Student: What surface does this nanobody cover? Its target is an XRE family transcriptional regulator from Enterobacterales.

Target: MLKSSEVKLAKIIADLAIFLEFTSEELLDPDAAVEAMEQVAAELQLLDDEERSNLANIFIDLSNEYEGDKSEYVRDLPESLGLI

Starting binder: QVQLQESGGGLVQAGGSLRLSCAASGRASRARAMGWFRKAPGKEREFVAAITRTRGITYYADSVKGRFAFSRDNAKNTVYLQMNSLKPEDTAVYYCVANLRFSRGYEPEEEYDYWGQGTQVTVSS

The predicted pose of the binder on its target:
Amino acid sequence: MLKSSEVKLAKIIADLAIFLEFTSEELLDPDAAVEAMEQVAAELQLLDDEERSNLANIFIDLSNEYEGDKSEYVRDLPESLGLI
Amino acid sequence: QVQLQESGGGLVQAGGSLRLSCAASGRASRARAMGWFRKAPGKEREFVAAITRTRGITYYADSVKGRFAFSRDNAKNTVYLQMNSLKPEDTAVYYCVANLRFSRGYEPEEEYDYWGQGTQVTVSS
């Protein structure tokens, strides 16, 4: 059973990740954006196996709340973040 | 199973051009970035170029800047490396690469999850 707070936190991470990935390079340095996400990934990889698997499943479910390239990006987050 | 397939290598005279292609399939087709490395006899593998998926931002090794142009056709899950003004020093096996994870940069070879089998480029004087 997934806790409501875990889903809300995962949603926040997904929305910030989308901002960093899809914001134009004129507004946001893409190297800085990737560095930020690498740091997020490093912290999330400190979770144990069960926690990483649960979070990965939450991102997959959340991907259905987005459309097009953003949905695909969120569906890929478990691998991009090294959770799986 | 092969997820990155290179093509377009061959023999060319110095000053000439070649266009390398790399078709991605499976998980590699959703790569965050794709790139090229090359291995010349007696040398370490070295970074050549990378292109990002979402915005198509390109990165080049200093040795190829201005001569090589990297591009992507998302409809075909294929990337292209146009190599102009080729020099004998460009002779190498060229490997297509793809990364699936967030990483600190594009130049370290350990940042890439998938590697193609390589295509030979030979530049004669």

Tutor: A mostly helical, acidic surface, with the target's E21, D31, E38, E72, D76 and E79 alongside hydrophobic residues such as F22, M37, Y73, L77 and L81. Residues are numbered sequentially along each chain, not by an antibody scheme. All structures and binding effects here are computed, not measured. Each trial makes substitutions in the template, the best binder so far.

Student: Does R27H/R32H weaken or strengthen the grip?

Tutor: It is predicted to weaken it. These CDR1 arginines form salt bridges with target E79 and E21, respectively. Histidine, shorter and mostly neutral, only grazes those acids, which probably explains the loss.

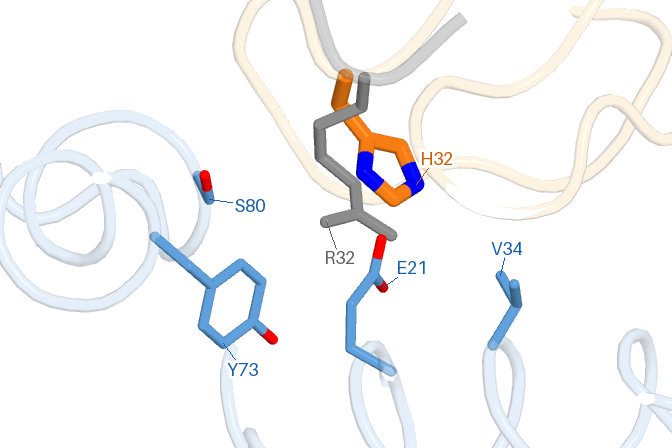
R32H near target E21, V34, Y73 and S80, with the old side chain gray, the new one orange and target residues blue. Here and below, any dashes link polar atoms that lie close in one sampled model; the text follows the consensus of the predictions, so the two can differ.

Student: What happens with T54Y/R104K?

Tutor: Binding probably improves, and this becomes the template. In CDR2, Y54 gives up threonine's hydrogen bond to target E21, but keeps the packing against E21 and F22 and extends it to D69 and Y73. In CDR3, K104 rests against target E38, as arginine does. The ring's broader contact plausibly helps, though neither substitution is tested alone.

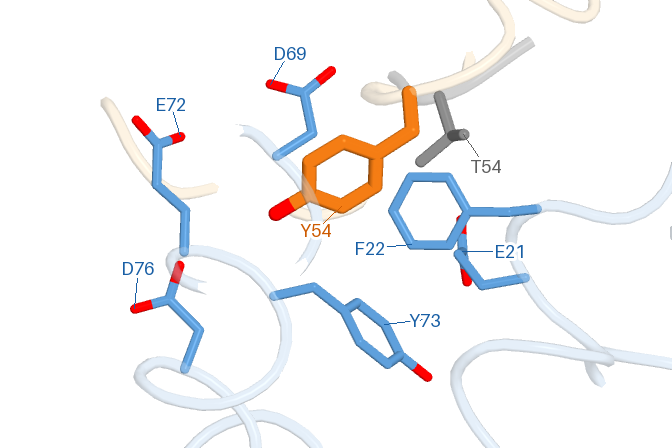
T54Y near target E21, F22, D69 and Y73.

Student: Is R32Y/N99G worth synthesizing for tighter binding?

Tutor: Likely yes, on the predictions, and it becomes the template. Y32 trades the salt bridge with target E21 for a hydrogen bond and packs against E21 and V34, so tyrosine may suit this partly polar, partly greasy spot. CDR3 position 99 makes no lasting contact either way. Binder Y54 gains a hydrogen bond to target D76, while binder R53 loses its bridge to E72.

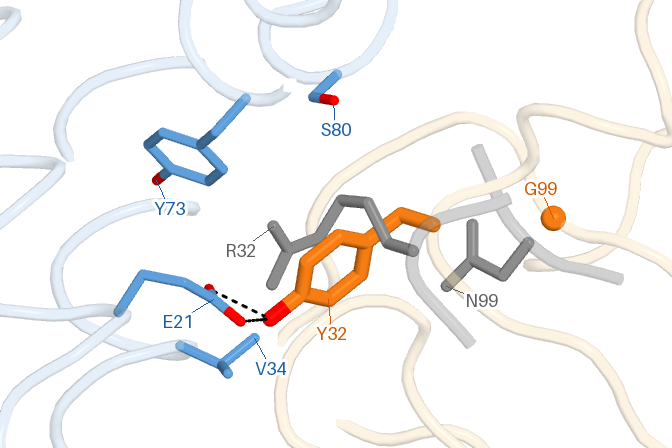
R32Y/N99G, with target E21, V34, Y73 and S80.

Student: Would you expect R55L/F102N to help engagement?

Tutor: No, it should hinder it severely, and no reliable pose emerges. In the template, CDR2's R55 hydrogen-bonds to the target backbone at E21 and T23, which a leucine side chain cannot do. CDR3's F102 nestles among target M37, E38, Y73, L77, S80 and L81, a largely hydrophobic patch that probably suits asparagine poorly.

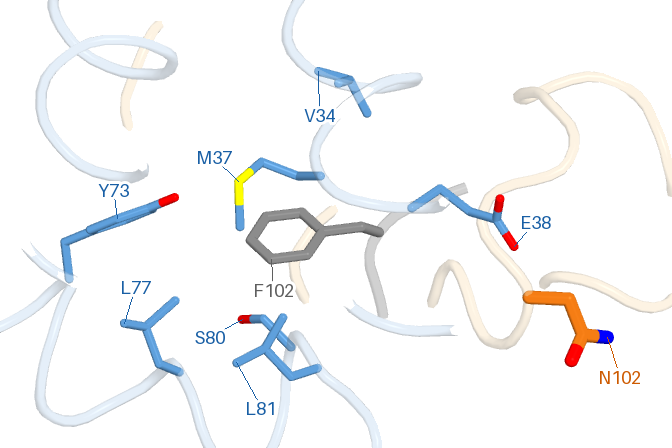
F102N laid onto the earlier design's pose, near target M37, Y73, L77 and L81.

Student: Which direction does binding move with Y54G/F102I?

Tutor: Sharply downward in the prediction, with no trustworthy placement. Glycine removes the ring lying against target E21, F22 and Y73. Isoleucine keeps position 102 hydrophobic but may fill the patch less well than a flat ring. Either could be responsible.

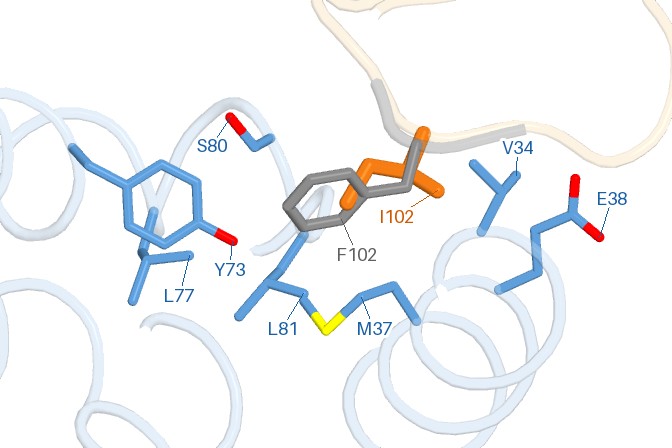
F102I near target M37, Y73, L77 and L81.

Student: Does Y54W/R55Y tighten or loosen the hold?

Tutor: It is expected to loosen it greatly, and the binding geometry becomes uncertain. Tryptophan lacks the hydroxyl Y54 can offer target D76, and tyrosine cannot reproduce R55's array of donors for the target backbone. Adjacent bulky rings may also crowd each other.

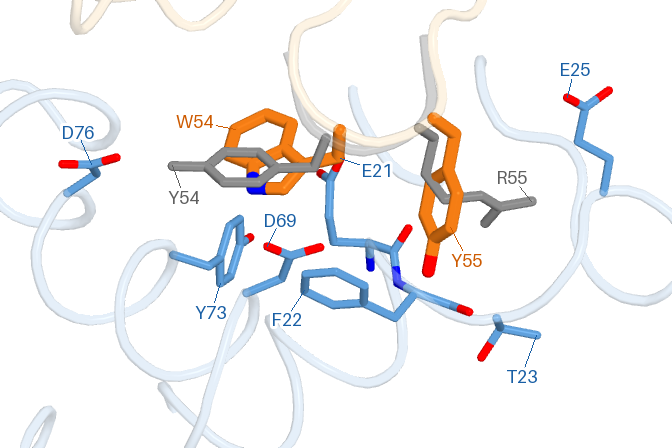
Y54W/R55Y laid onto the earlier design's pose, near target E21, F22, T23 and D76.

Student: What happens with Y32H/L100K?

Tutor: Binding probably deteriorates badly, with no dependable pose. Histidine may not span target E21 and V34 as Y32 does. CDR3's L100 leans on target E79, where lysine looks attractive, but that opposite charge does not rescue the pair.

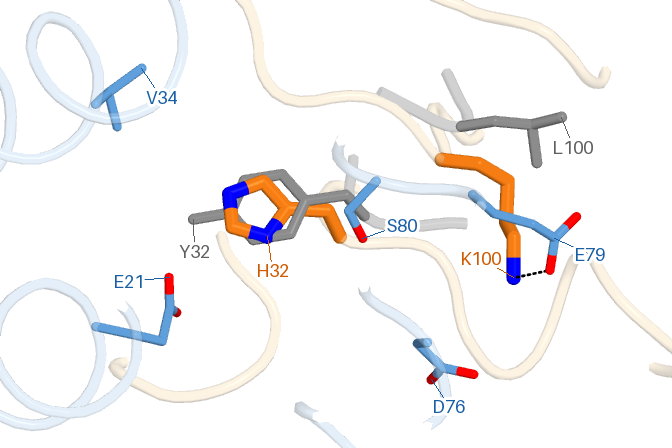
Y32H/L100K near target E21, V34 and E79.

Student: Is Y32V/R55Q worth making?

Tutor: No, it probably binds far worse. V32 leaves target E21 and V34 and merely brushes S80. Q55 still bonds to the target backbone, but at L20 and E21 instead of E21 and T23. Binder Y54 and Y59 also lose their hydrogen bonds to target D76 and D31, suggesting the disturbance spreads along CDR2.

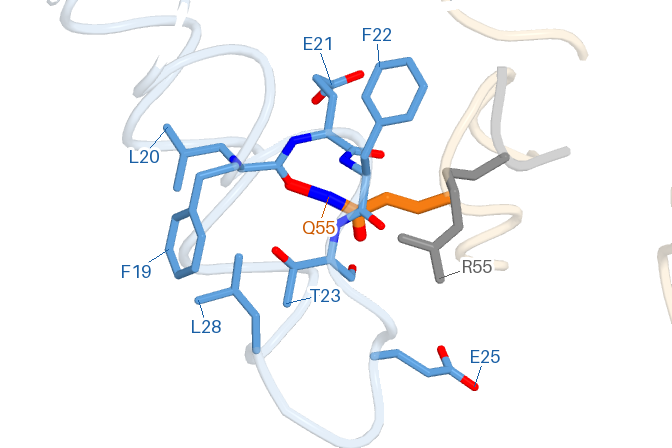
R55Q near target L20, E21, F22 and T23.

Student: Should Y32R/Y54T help?

Tutor: No, it should hinder engagement. Both starting residues return, restoring their salt bridge and hydrogen bond to target E21, but the packing on V34 and Y73 and the bond to D76 disappear. Together, the tyrosines seem to offer more than those recovered polar contacts.

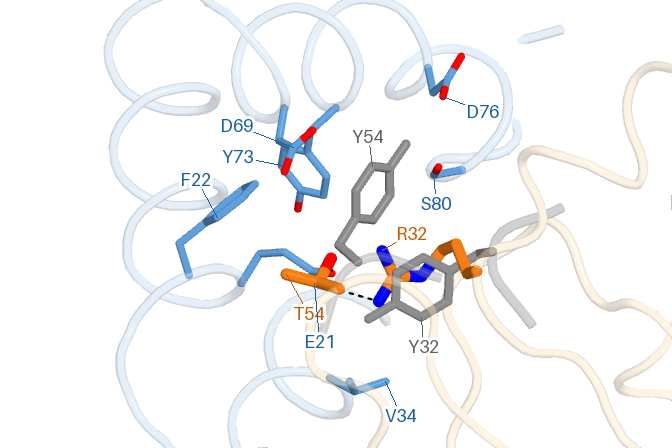
Y54T/Y32R near target E21, F22, V34, Y73 and D76.

Student: Which way does binding move with Y32Q/S103R?

Tutor: Downward, as modelled. Q32 abandons target E21 and V34 to hydrogen-bond with S80, and binder Y54 loses its bond to D76. In CDR3, R103 only skims target V34 and E38, like the serine, so its charge apparently buys little.

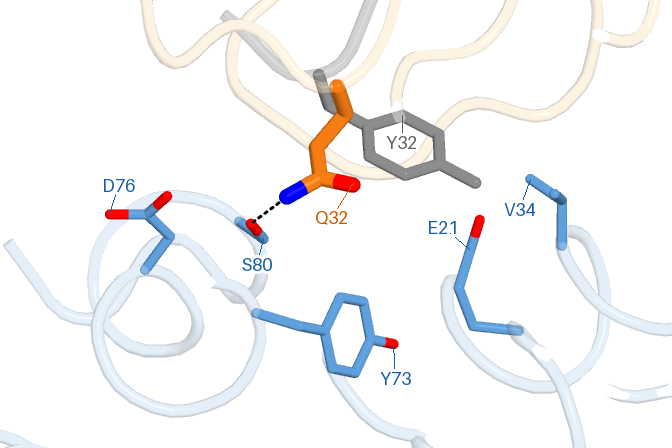
Y32Q near target E21, V34 and S80.

Student: Does R53K/R101L weaken or strengthen the grip?

Tutor: It is predicted to strengthen it, giving a new template. In CDR2, R53 hardly reaches target D76, whereas K53 forms salt bridges with E72 and D76, perhaps because its compact charged tip fits between them. In CDR3, R101 packs against target G82, while L101 only brushes that area. Binder R27 also gains a hydrogen bond to the target's I84 backbone. The bridges are an appealing explanation, but the credit belongs to the pair.

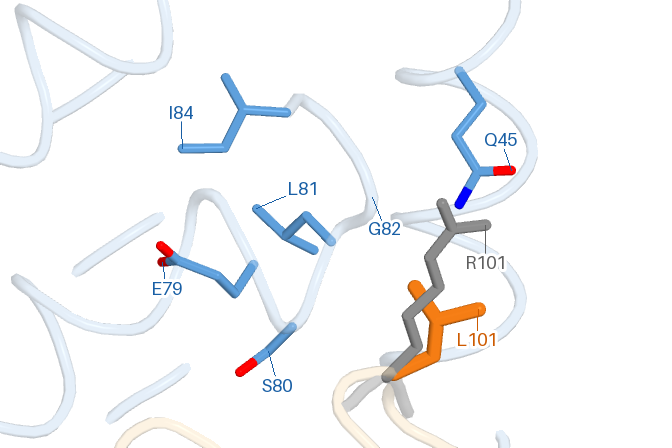
R101L near target Q45, E79, S80, L81 and G82.

Student: What happens with Y32V/L100G?

Tutor: Binding probably falls steeply, and no convincing pose remains. Valine again removes the ring and hydroxyl that meet target E21 and V34. L100 now makes only glancing contact with target E79 and S80, but glycine could make CDR3 floppier.

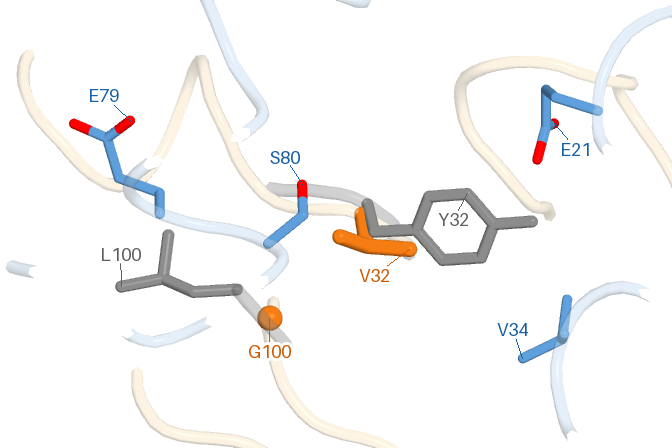
Y32V/L100G laid onto the earlier design's pose, near target E21, V34, E79 and S80.

Student: Is L100H/K104N worth synthesizing?

Tutor: No, it probably binds much worse. H100 adds hydrogen bonds to target E79 and S80, and N104 bonds to E38. However, the salt bridge and packing that K104 has with target E35 in this template vanish. Losing a positive charge beside these acids may outweigh the new bonds.

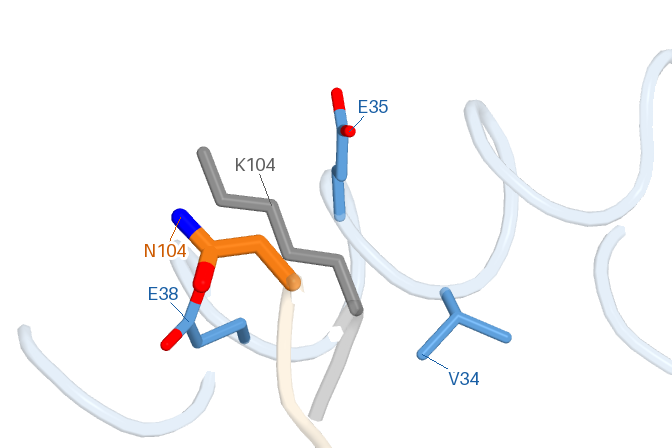
K104N near target V34, E35 and E38.

Student: Would you expect Y54D/Y59F to help?

Tutor: No, it should hinder engagement greatly, leaving no credible pose. Aspartate replaces a well-packed ring with a negative charge near target E21, E72 and D76, inviting repulsion. Phenylalanine lacks the hydroxyl for Y59's hydrogen bond to target D31.

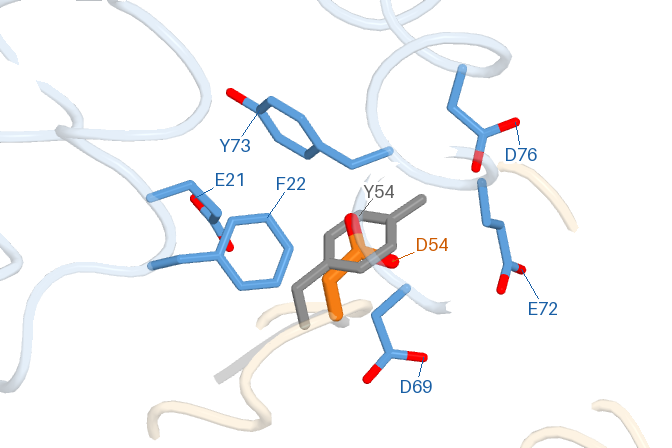
Y54D near target E21, F22, E72, Y73 and D76.

Student: Where does binding go with Y32R/L101R?

Tutor: Far downward, in the prediction. R32 regains the salt bridge to target E21 but loses the packing on V34. R101 packs against target S80 and G82 and bonds to the I84 backbone, while binder R27 loses its own bond there. Earlier templates accommodate R101, so I suspect the missing tyrosine, though the contacts hardly explain so large a drop.

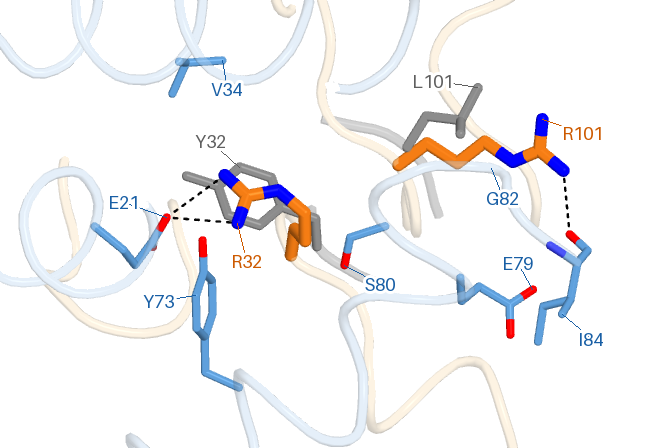
Y32R/L101R near target E21, V34, S80, G82 and I84.

Student: Does Y54T/K104R tighten or loosen the hold?

Tutor: It is expected to loosen it markedly. T54 still touches target E21 and F22 but loses E72, Y73 and D76. R104 keeps the bridge to target E35 and adds one to E38, which apparently cannot compensate for the lost ring.

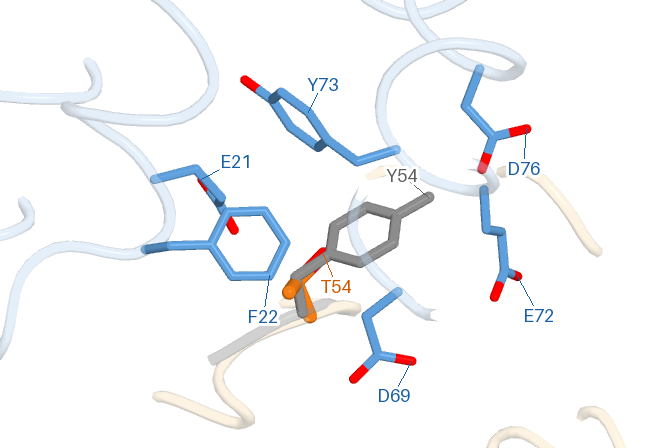
Y54T near target E21, F22, E72, Y73 and D76.

Student: What happens with Y32M/F102V?

Tutor: Binding probably deteriorates severely, with no reliable placement. Methionine lacks tyrosine's hydroxyl for target E21, and valine is probably too small for the patch around M37, Y73, L77 and L81. Hydrophobicity alone seems insufficient for this pair.

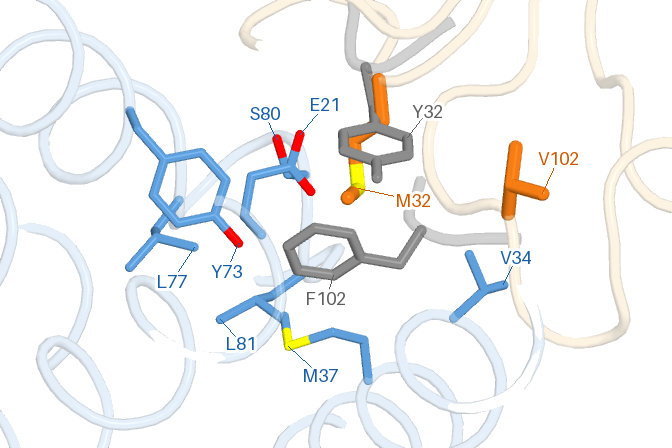
F102V/Y32M near target E21, V34, M37, Y73, L77 and L81.

Student: Is Y54D/K104R worth making?

Tutor: No, it probably binds far worse, and its pose is unresolved. Arginine preserves the charge facing target E35 and E38, so the likelier culprit is aspartate, which again sacrifices Y54's packing and puts an acid among acids.

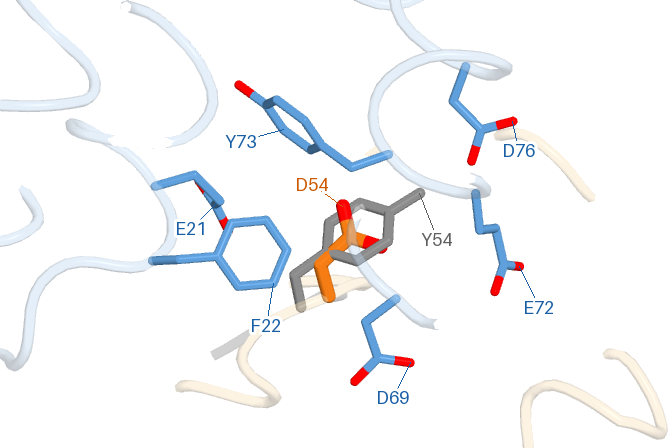
Y54D near target E21, E72, Y73 and D76.

Student: Which design comes out best overall?

Tutor: The one carrying R32Y/R53K/T54Y/N99G/R101L/R104K. It is predicted to bind far better than the starting binder, with a confidently modelled interface.

Final binder: QVQLQESGGGLVQAGGSLRLSCAASGRASRAYAMGWFRKAPGKEREFVAAITKYRGITYYADSVKGRFAFSRDNAKNTVYLQMNSLKPEDTAVYYCVAGLLFSKGYEPEEEYDYWGQGTQVTVSS

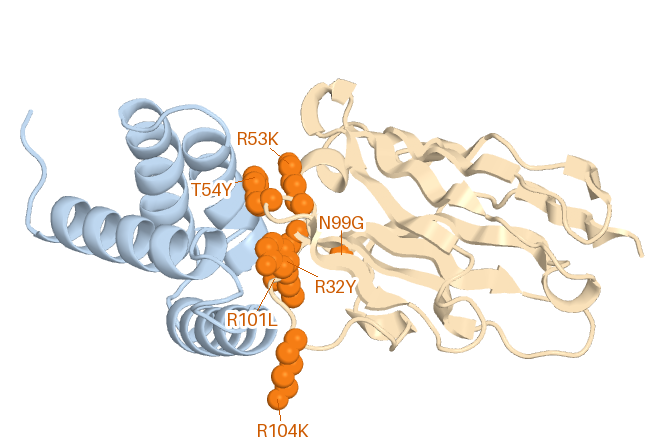
The whole final complex, with the target pale blue, the binder pale orange and side chains that differ from the start as orange spheres.

Student: So what does this target want from a binder?

Tutor: The predictions favor aromatic packing bordered by well-placed positive charges. On the binder, keep tyrosine at 32 against target E21 and V34, tyrosine at 54 spanning target F22, Y73 and D76, and phenylalanine at 102 in the patch of target M37, Y73, L77 and L81. Around them, the favored design has K53 bridging target E72 and D76, K104 bridging E35, and R30 bridging D76 and E79. Binder R55 and Y59 supply hydrogen bonds to the target backbone and D31, respectively.

Avoid replacing those rings, placing an acid at 54, or assuming that another salt bridge or hydrogen bond repays lost packing. Because the substitutions all come in pairs, each single-position preference remains an inference.